Student: The target is a plasmid stabilization system protein from Yersiniaceae: MSRYKIAREAQDDLFDIQRYSQAHWGKAQSDKYLSELSDLFSLLATHPDMGRPVSFHKDLFRFPHQHHVAYFLTTPAGLIFIAIMHKSRSPADTLSMRLHEPEASYQVMLQD

The starting binder is a nanobody: EVQLVESGGGLVQAGGSLRLSCVASGILIVFLNMAWYRQPPGNERDWVATIQSGSTSYADSVKGRFTVSRDNAKNTLYLQMNSLEPEDTATYYCWDKSYDIWGQGTLVTVSS

Folding the sequences together gives this model.
Amino acid sequence: MSRYKIAREAQDDLFDIQRYSQAHWGKAQSDKYLSELSDLFSLLATHPDMGRPVSFHKDLFRFPHQHHVAYFLTTPAGLIFIAIMHKSRSPADTLSMRLHEPEASYQVMLQD
Amino acid sequence: EVQLVESGGGLVQAGGSLRLSCVASGILIVFLNMAWYRQPPGNERDWVATIQSGSTSYADSVKGRFTVSRDNAKNTLYLQMNSLEPEDTATYYCWDKSYDIWGQGTLVTVSS
């Protein structure tokens, strides 16, 4: 029923989080943290109203989880996670860049 | 973008063991719902095993002999096949439900 996809740049963010967390927290804690993010994404896809609006874009929402904030768009087909950024980082430039990504390079897997 | 590549197939004698690998690229496997299928020669593709949110399940014909697992650090799904029988001869595929992506398949031949 409720679906989500992870945009290419957000997939890169998650790979970076895995590398950092394995190097600094160890494999067990890294695996646990990434599993928590996966569970969160599923939960947000079911209850998108949990997200807090990001003021400069009507379909953009955020939700914090421990060290990071997940940013996602709502669409008729479900959620698209566009960034997962450390909570200490200022998101505006990154989000502006990713929201202006031309459709030619943008791949959203909308298949069931 | 998201791709799955199987390996590890080959010729093995009945009673033997073989481990198949499915390497994912473009996304961390913790965010996927993955399964193994097999297609015996001249037959339809049959479900073998699923791994989802830490839970595993198996077709009755392989239960107790096959084990699905994953290594998040290597972004790899495994199928450990023990006590192989000639009826296990098939092309084995890994599949992801979220993106509906199949690998190319790897052939397993079990001889008597």

Where do they meet?

Tutor: At a site combining helical target residues, including L14, F15, L34, S35, S38 and F41, with the strand residues Y4, K5 and I6. Numbering is sequential along each chain, not by an antibody scheme. All structures here are models, and effects on binding are computed from them rather than measured. We compare each mutant with the reference, the best design so far.

Student: True or false: swapping the binder's I27Y, L28F and F31Y together changes binding very little.

Tutor: False; predicted binding deteriorates sharply. In CDR1, I27 rests on the target's Q11, L28 on L14, F15, Q18 and L34, and F31 on I6, L14, L37, S38 and F41. The mutant has no reliable pose. Larger side chains may crowd this mostly hydrophobic patch.

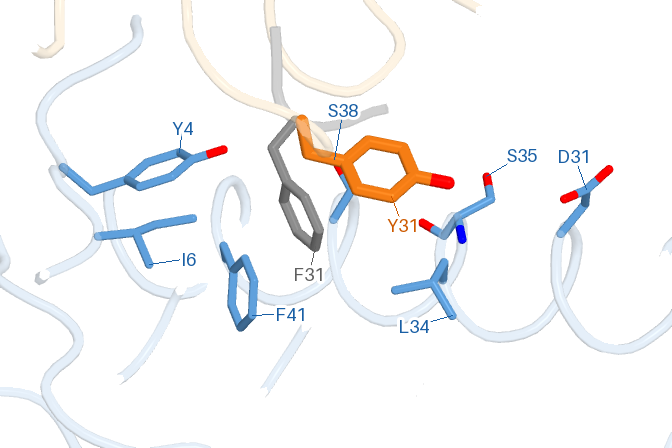
F31Y near the target's I6, S38 and F41, with the old side chain gray, the new one orange and target residues blue. Throughout, dashed lines are the polar contacts of just the one model drawn; the text goes by what most predictions agree on, which may be fewer bonds.

Student: Is T56I with S98I harmful or helpful?

Tutor: Neither, by prediction, so the reference stays. Position 56 in CDR2 makes no lasting contact either way. In CDR3, S98 has a backbone hydrogen bond to the target's K5, whereas I98 only grazes Y4 and K5.

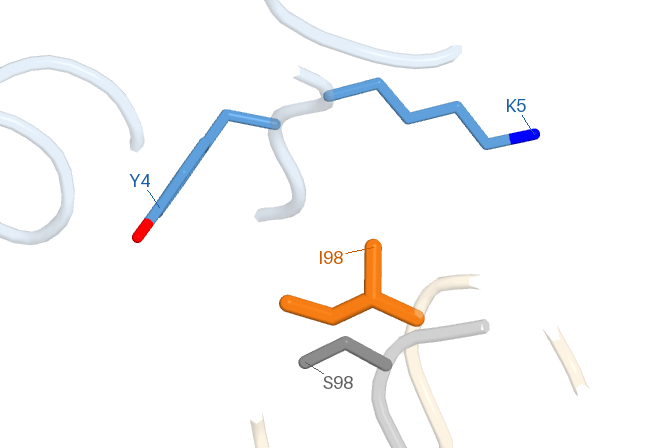
S98I beside the target's Y4 and K5.

Student: Is the L28I, F31Y mutant a stronger binder?

Tutor: No, it is predicted to be far weaker, with no dependable pose. Isoleucine branches closer to the backbone than leucine, and tyrosine adds a polar hydroxyl. Either could upset the fit against the target's L14.

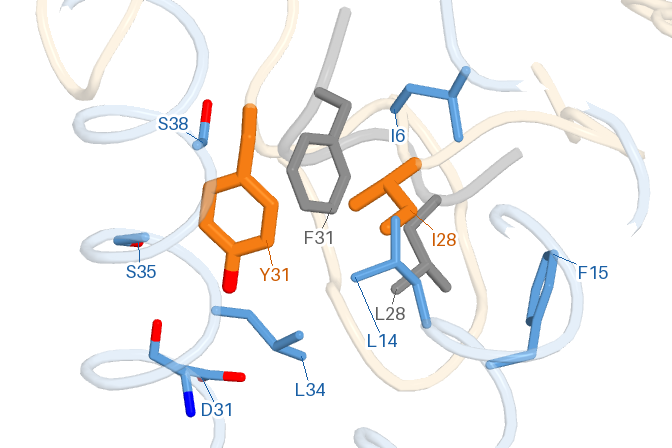
L28I and F31Y overlaid on the earlier pose, near the target's I6, L14, F15 and L34.

Student: Does L28D with D100G gain or lose affinity?

Tutor: It loses much of its predicted affinity, and its placement becomes uncertain. The binder's D100 only brushes the target's D112, so I suspect L28D more: it would put a charge against L14, F15 and L34.

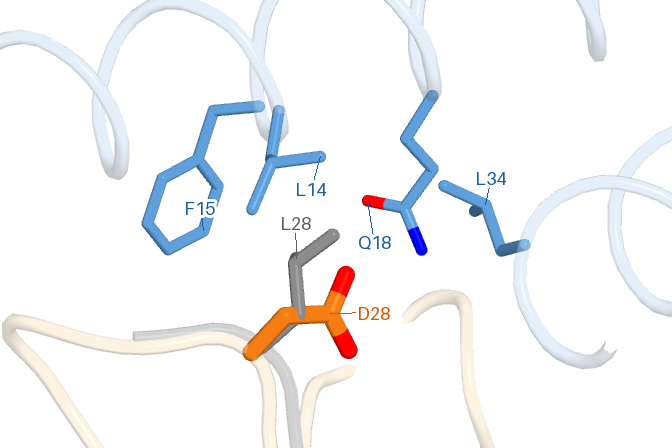
L28D overlaid on the earlier pose, among the target's L14, F15, Q18 and L34.

Student: If the binder carried G26F and F31P, would binding get stronger?

Tutor: No, it is expected to weaken greatly, and no clear pose emerges. G26 skims the target's Q11 and F15, where a ring may not fit. Proline at 31 removes the well-packed aromatic ring and constrains the loop.

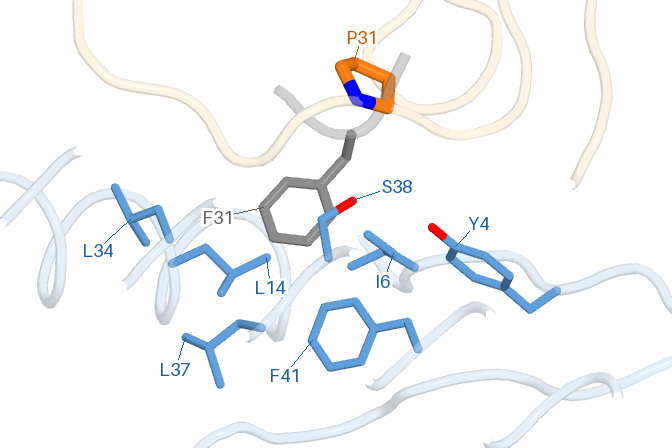
F31P facing the target's I6, L14, L37 and F41.

Student: True or false: G26D, S98E and Y99F together change binding very little.

Tutor: False; predicted binding deteriorates. Two negative charges arrive, one where S98 bonds to the target's K5, and Y99, which lies against the target's M109, loses its hydroxyl. Without a trustworthy pose, the cause stays open.

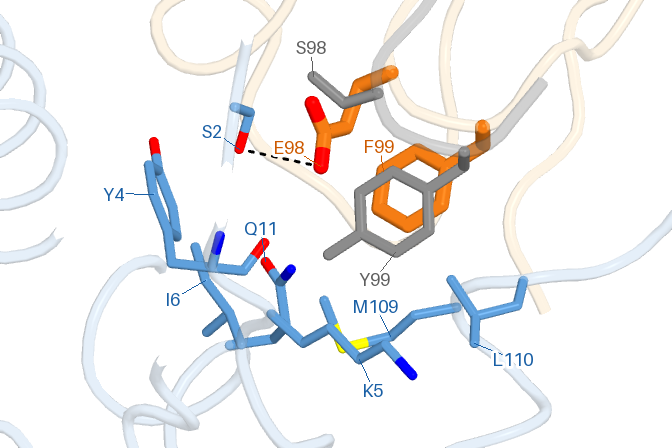
S98E and Y99F near the target's Y4, K5, I6 and M109.

Student: Is S55T harmful or helpful?

Tutor: Neither, the prediction suggests, and it is not kept. Threonine adds a methyl group at a CDR2 position that makes no steady contact before or after.

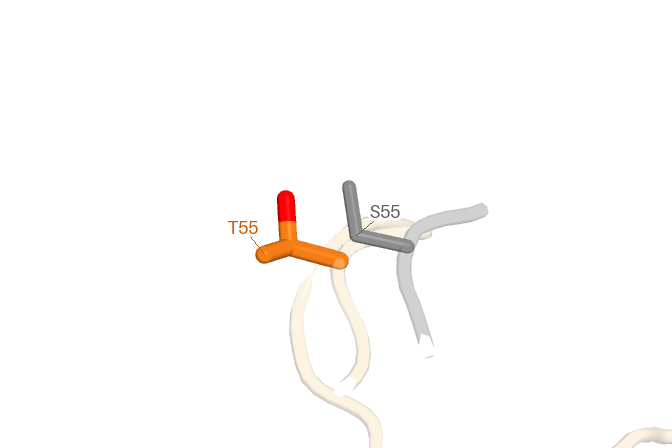
S55T, with no target residue close enough to show.

Student: Is the M34V, T56I mutant a stronger binder?

Tutor: Yes, it is predicted to be stronger, and it becomes the reference. Neither binder position holds a contact before or after, so contacts don't explain the gain. T56I appeared in an earlier neutral pair, which hints at M34V, perhaps through loop support, without isolating it.

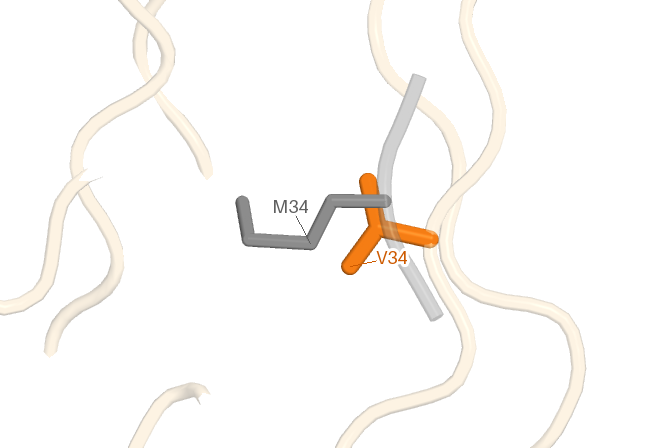
M34V, with no target residue within drawing range.

Student: Does adding Q52R, G54D and S98I gain or lose affinity?

Tutor: It gains predicted affinity, and all three swaps enter the reference. D54 hydrogen-bonds to the target's S35, where glycine offered nothing, and I98 packs against Y4, which serine only grazed. R52 shows no steady contact in this model. Elsewhere, the binder's S53 bonds to D39, I27 reaches I6, and V30 shifts from S35 to L34. Better polar and hydrophobic pairing may both contribute.

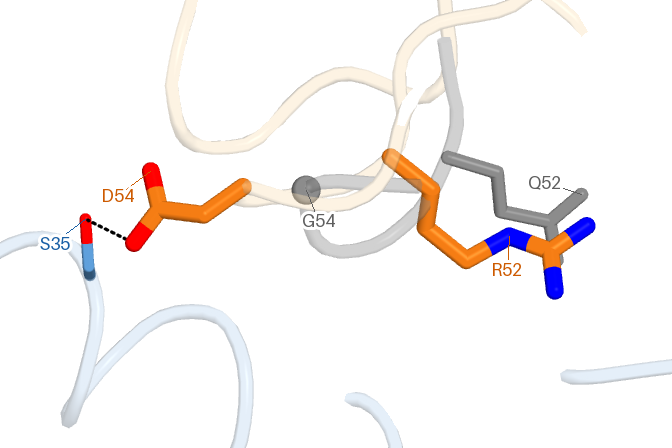
Q52R and G54D with the target's S35.

Student: If the binder carried V34L, D54G and I98Q, would binding get stronger?

Tutor: No, it would weaken, according to the model. G54 gives up the bond to the target's S35, and position 34 still makes no contact. Q98 keeps the packing on Y4 and bonds to its backbone, and V30 regains S35. But F31 loses its own backbone bond to Y4 and its contact with L34, while I27 leaves I6. The losses seem to outweigh the gains.

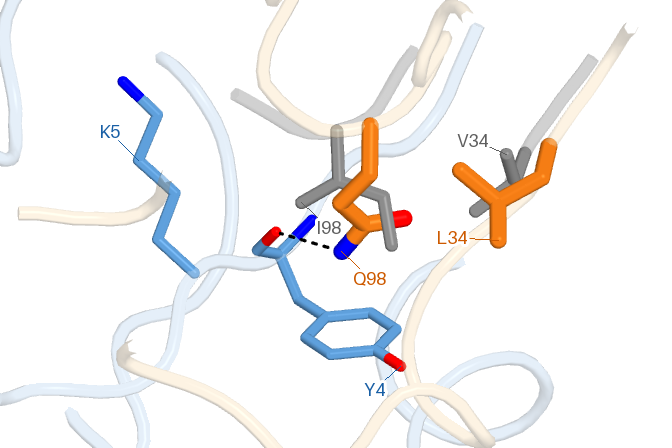
I98Q and V34L, with the target's Y4 and K5.

Student: True or false: F31Y alone changes binding very little.

Tutor: False; predicted binding deteriorates drastically, with no reliable pose. F31 nestles among the target's I6, L14, L34, L37, S38 and F41. One added hydroxyl is enough, probably because this greasy pocket offers it neither room nor a good partner. That could also account for the earlier mutants containing F31Y.

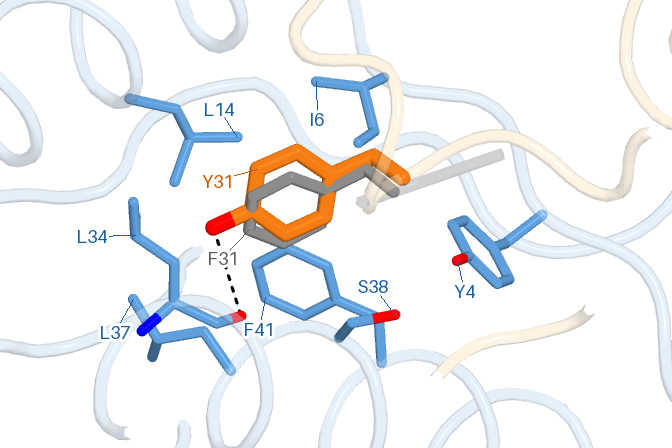
F31Y among the target's I6, L14, L34, L37 and F41.

Student: Is L28D with V30T harmful or helpful?

Tutor: Very harmful, by prediction, and the model cannot place the binder with confidence. L28 and V30 both cover the target's L34, and V30's backbone bonds to S38. Threonine keeps valine's shape, but both swaps bring polar groups to a surface that seems to prefer hydrocarbon.

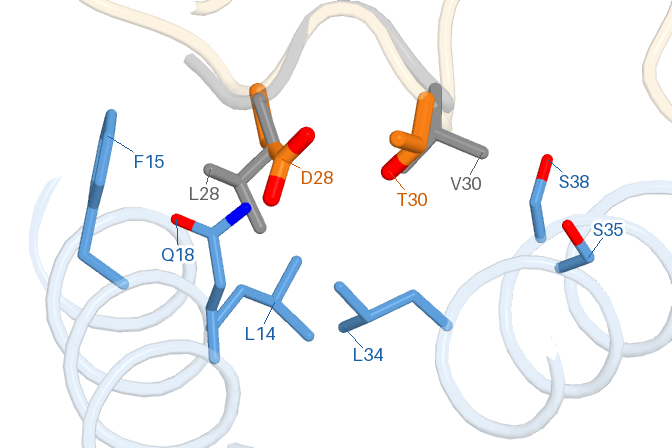
L28D and V30T overlaid on the earlier pose, near the target's L14, F15, L34 and S38.

Student: Is the I27Q, L28Y mutant a stronger binder?

Tutor: No, far weaker in the prediction, without a settled pose. Glutamine is a polar replacement for I27's packing on the target's I6 and Q11, and tyrosine may be too bulky for L28's place beside F15 and L34.

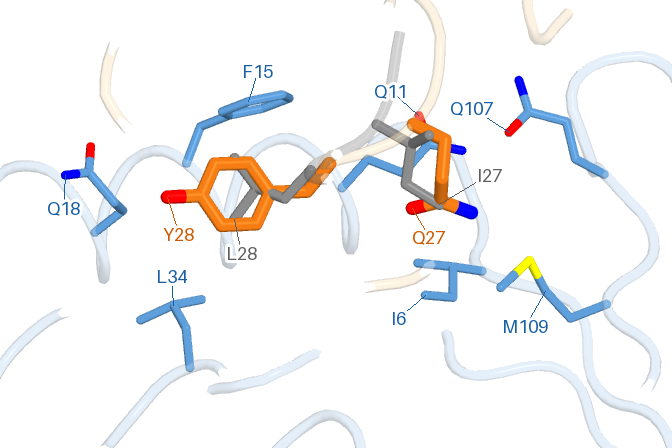
I27Q and L28Y near the target's I6, Q11, F15 and L34.

Student: Does S55T gain or lose affinity on the present reference?

Tutor: It gains predicted affinity and is carried forward. Position 55 still makes no steady contact, and the binder's F31 and N72 lose packing on the target's L34 and D31, respectively, so contacts offer no explanation. Since the swap was neutral earlier, its effect may depend on the changed CDR2 neighbors.

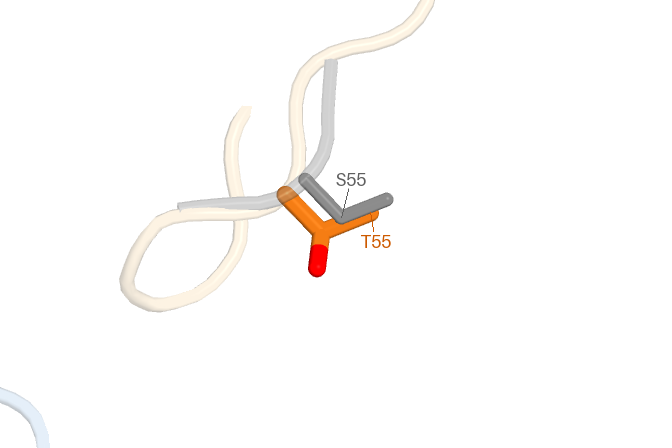
S55T, with no target residue near enough to draw.

Student: If the binder carried G26S, V30A and Y99V, would binding get stronger?

Tutor: No, it is computed to weaken greatly, leaving no convincing pose. Alanine offers less to the target's L34 than V30 does. Valine lacks the reach of Y99, which now lies against K5 and bonds to the I6 backbone. Serine may also restrict the loop at 26. Any of these could contribute.

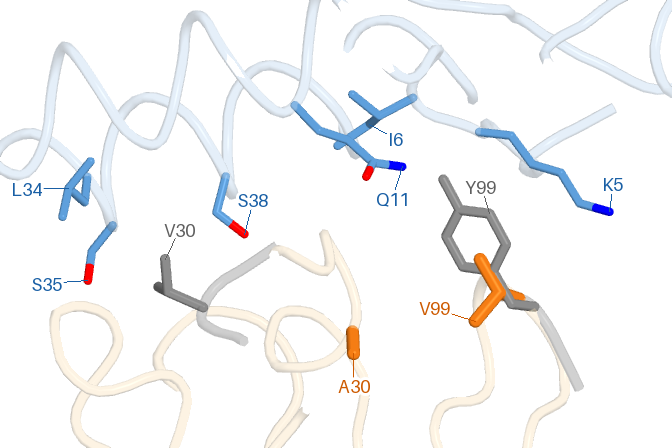
V30A and Y99V overlaid on the earlier pose, near the target's K5, I6, L34 and S38.

Student: True or false: I98L changes binding very little.

Tutor: True, as predicted, so I98 stays. Both side chains pack against the target's Y4, which appears indifferent to where they branch.

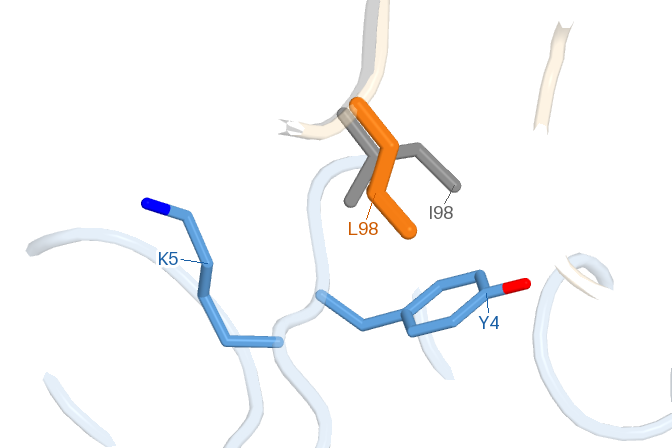
I98L beside the target's Y4 and K5.

Student: Is F31E harmful or helpful?

Tutor: Severely harmful, the model suggests, with no reliable pose. Glutamate replaces the ring lying against the target's I6, L14, L37 and F41, and burying a charge there is probably costly.

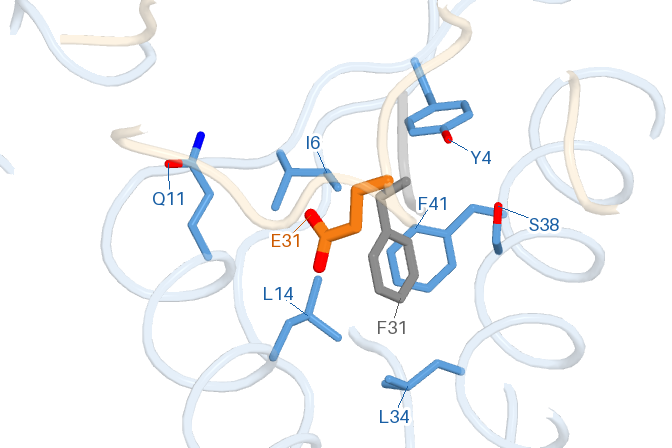
F31E overlaid on the earlier pose, among the target's I6, L14, S38 and F41.

Student: Which design is best overall?

Tutor: The one carrying M34V, Q52R, G54D, S55T, T56I and S98I, predicted to bind far better than the start: EVQLVESGGGLVQAGGSLRLSCVASGILIVFLNVAWYRQPPGNERDWVATIRSDTISYADSVKGRFTVSRDNAKNTLYLQMNSLEPEDTATYYCWDKIYDIWGQGTLVTVSS

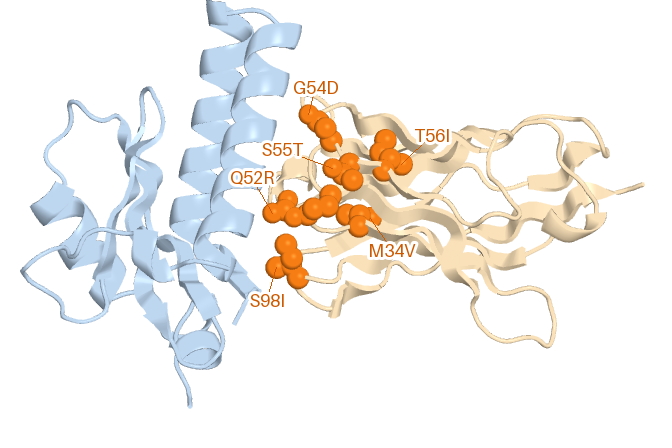
The final complex, with the target pale blue, the binder pale orange and the changed side chains as orange spheres.

Student: So what does this target want from a binder?

Tutor: The predictions favor a hydrophobic CDR1 core: phenylalanine at 31 against the target's I6, L14, L37 and F41, leucine at 28 against L14, F15 and L34, and I27 and V30 alongside. Only position 31 has single swaps to support this; the others change in combinations.

In CDR2 they favor hydrogen-bonding side chains. In the final model, R52 bonds to the target's Y4 and S38, S53 to S35 and D39, and D54 to S35, while framework N72 bonds to D31. In CDR3, isoleucine or leucine at 98 suits Y4, and Y99 lies along K5 and I6. V34, T55 and I56 accompany predicted gains without steady contacts.

They argue against a hydroxyl or charge at 31 and, less directly, against proline there or any change to the shape or polarity of L28.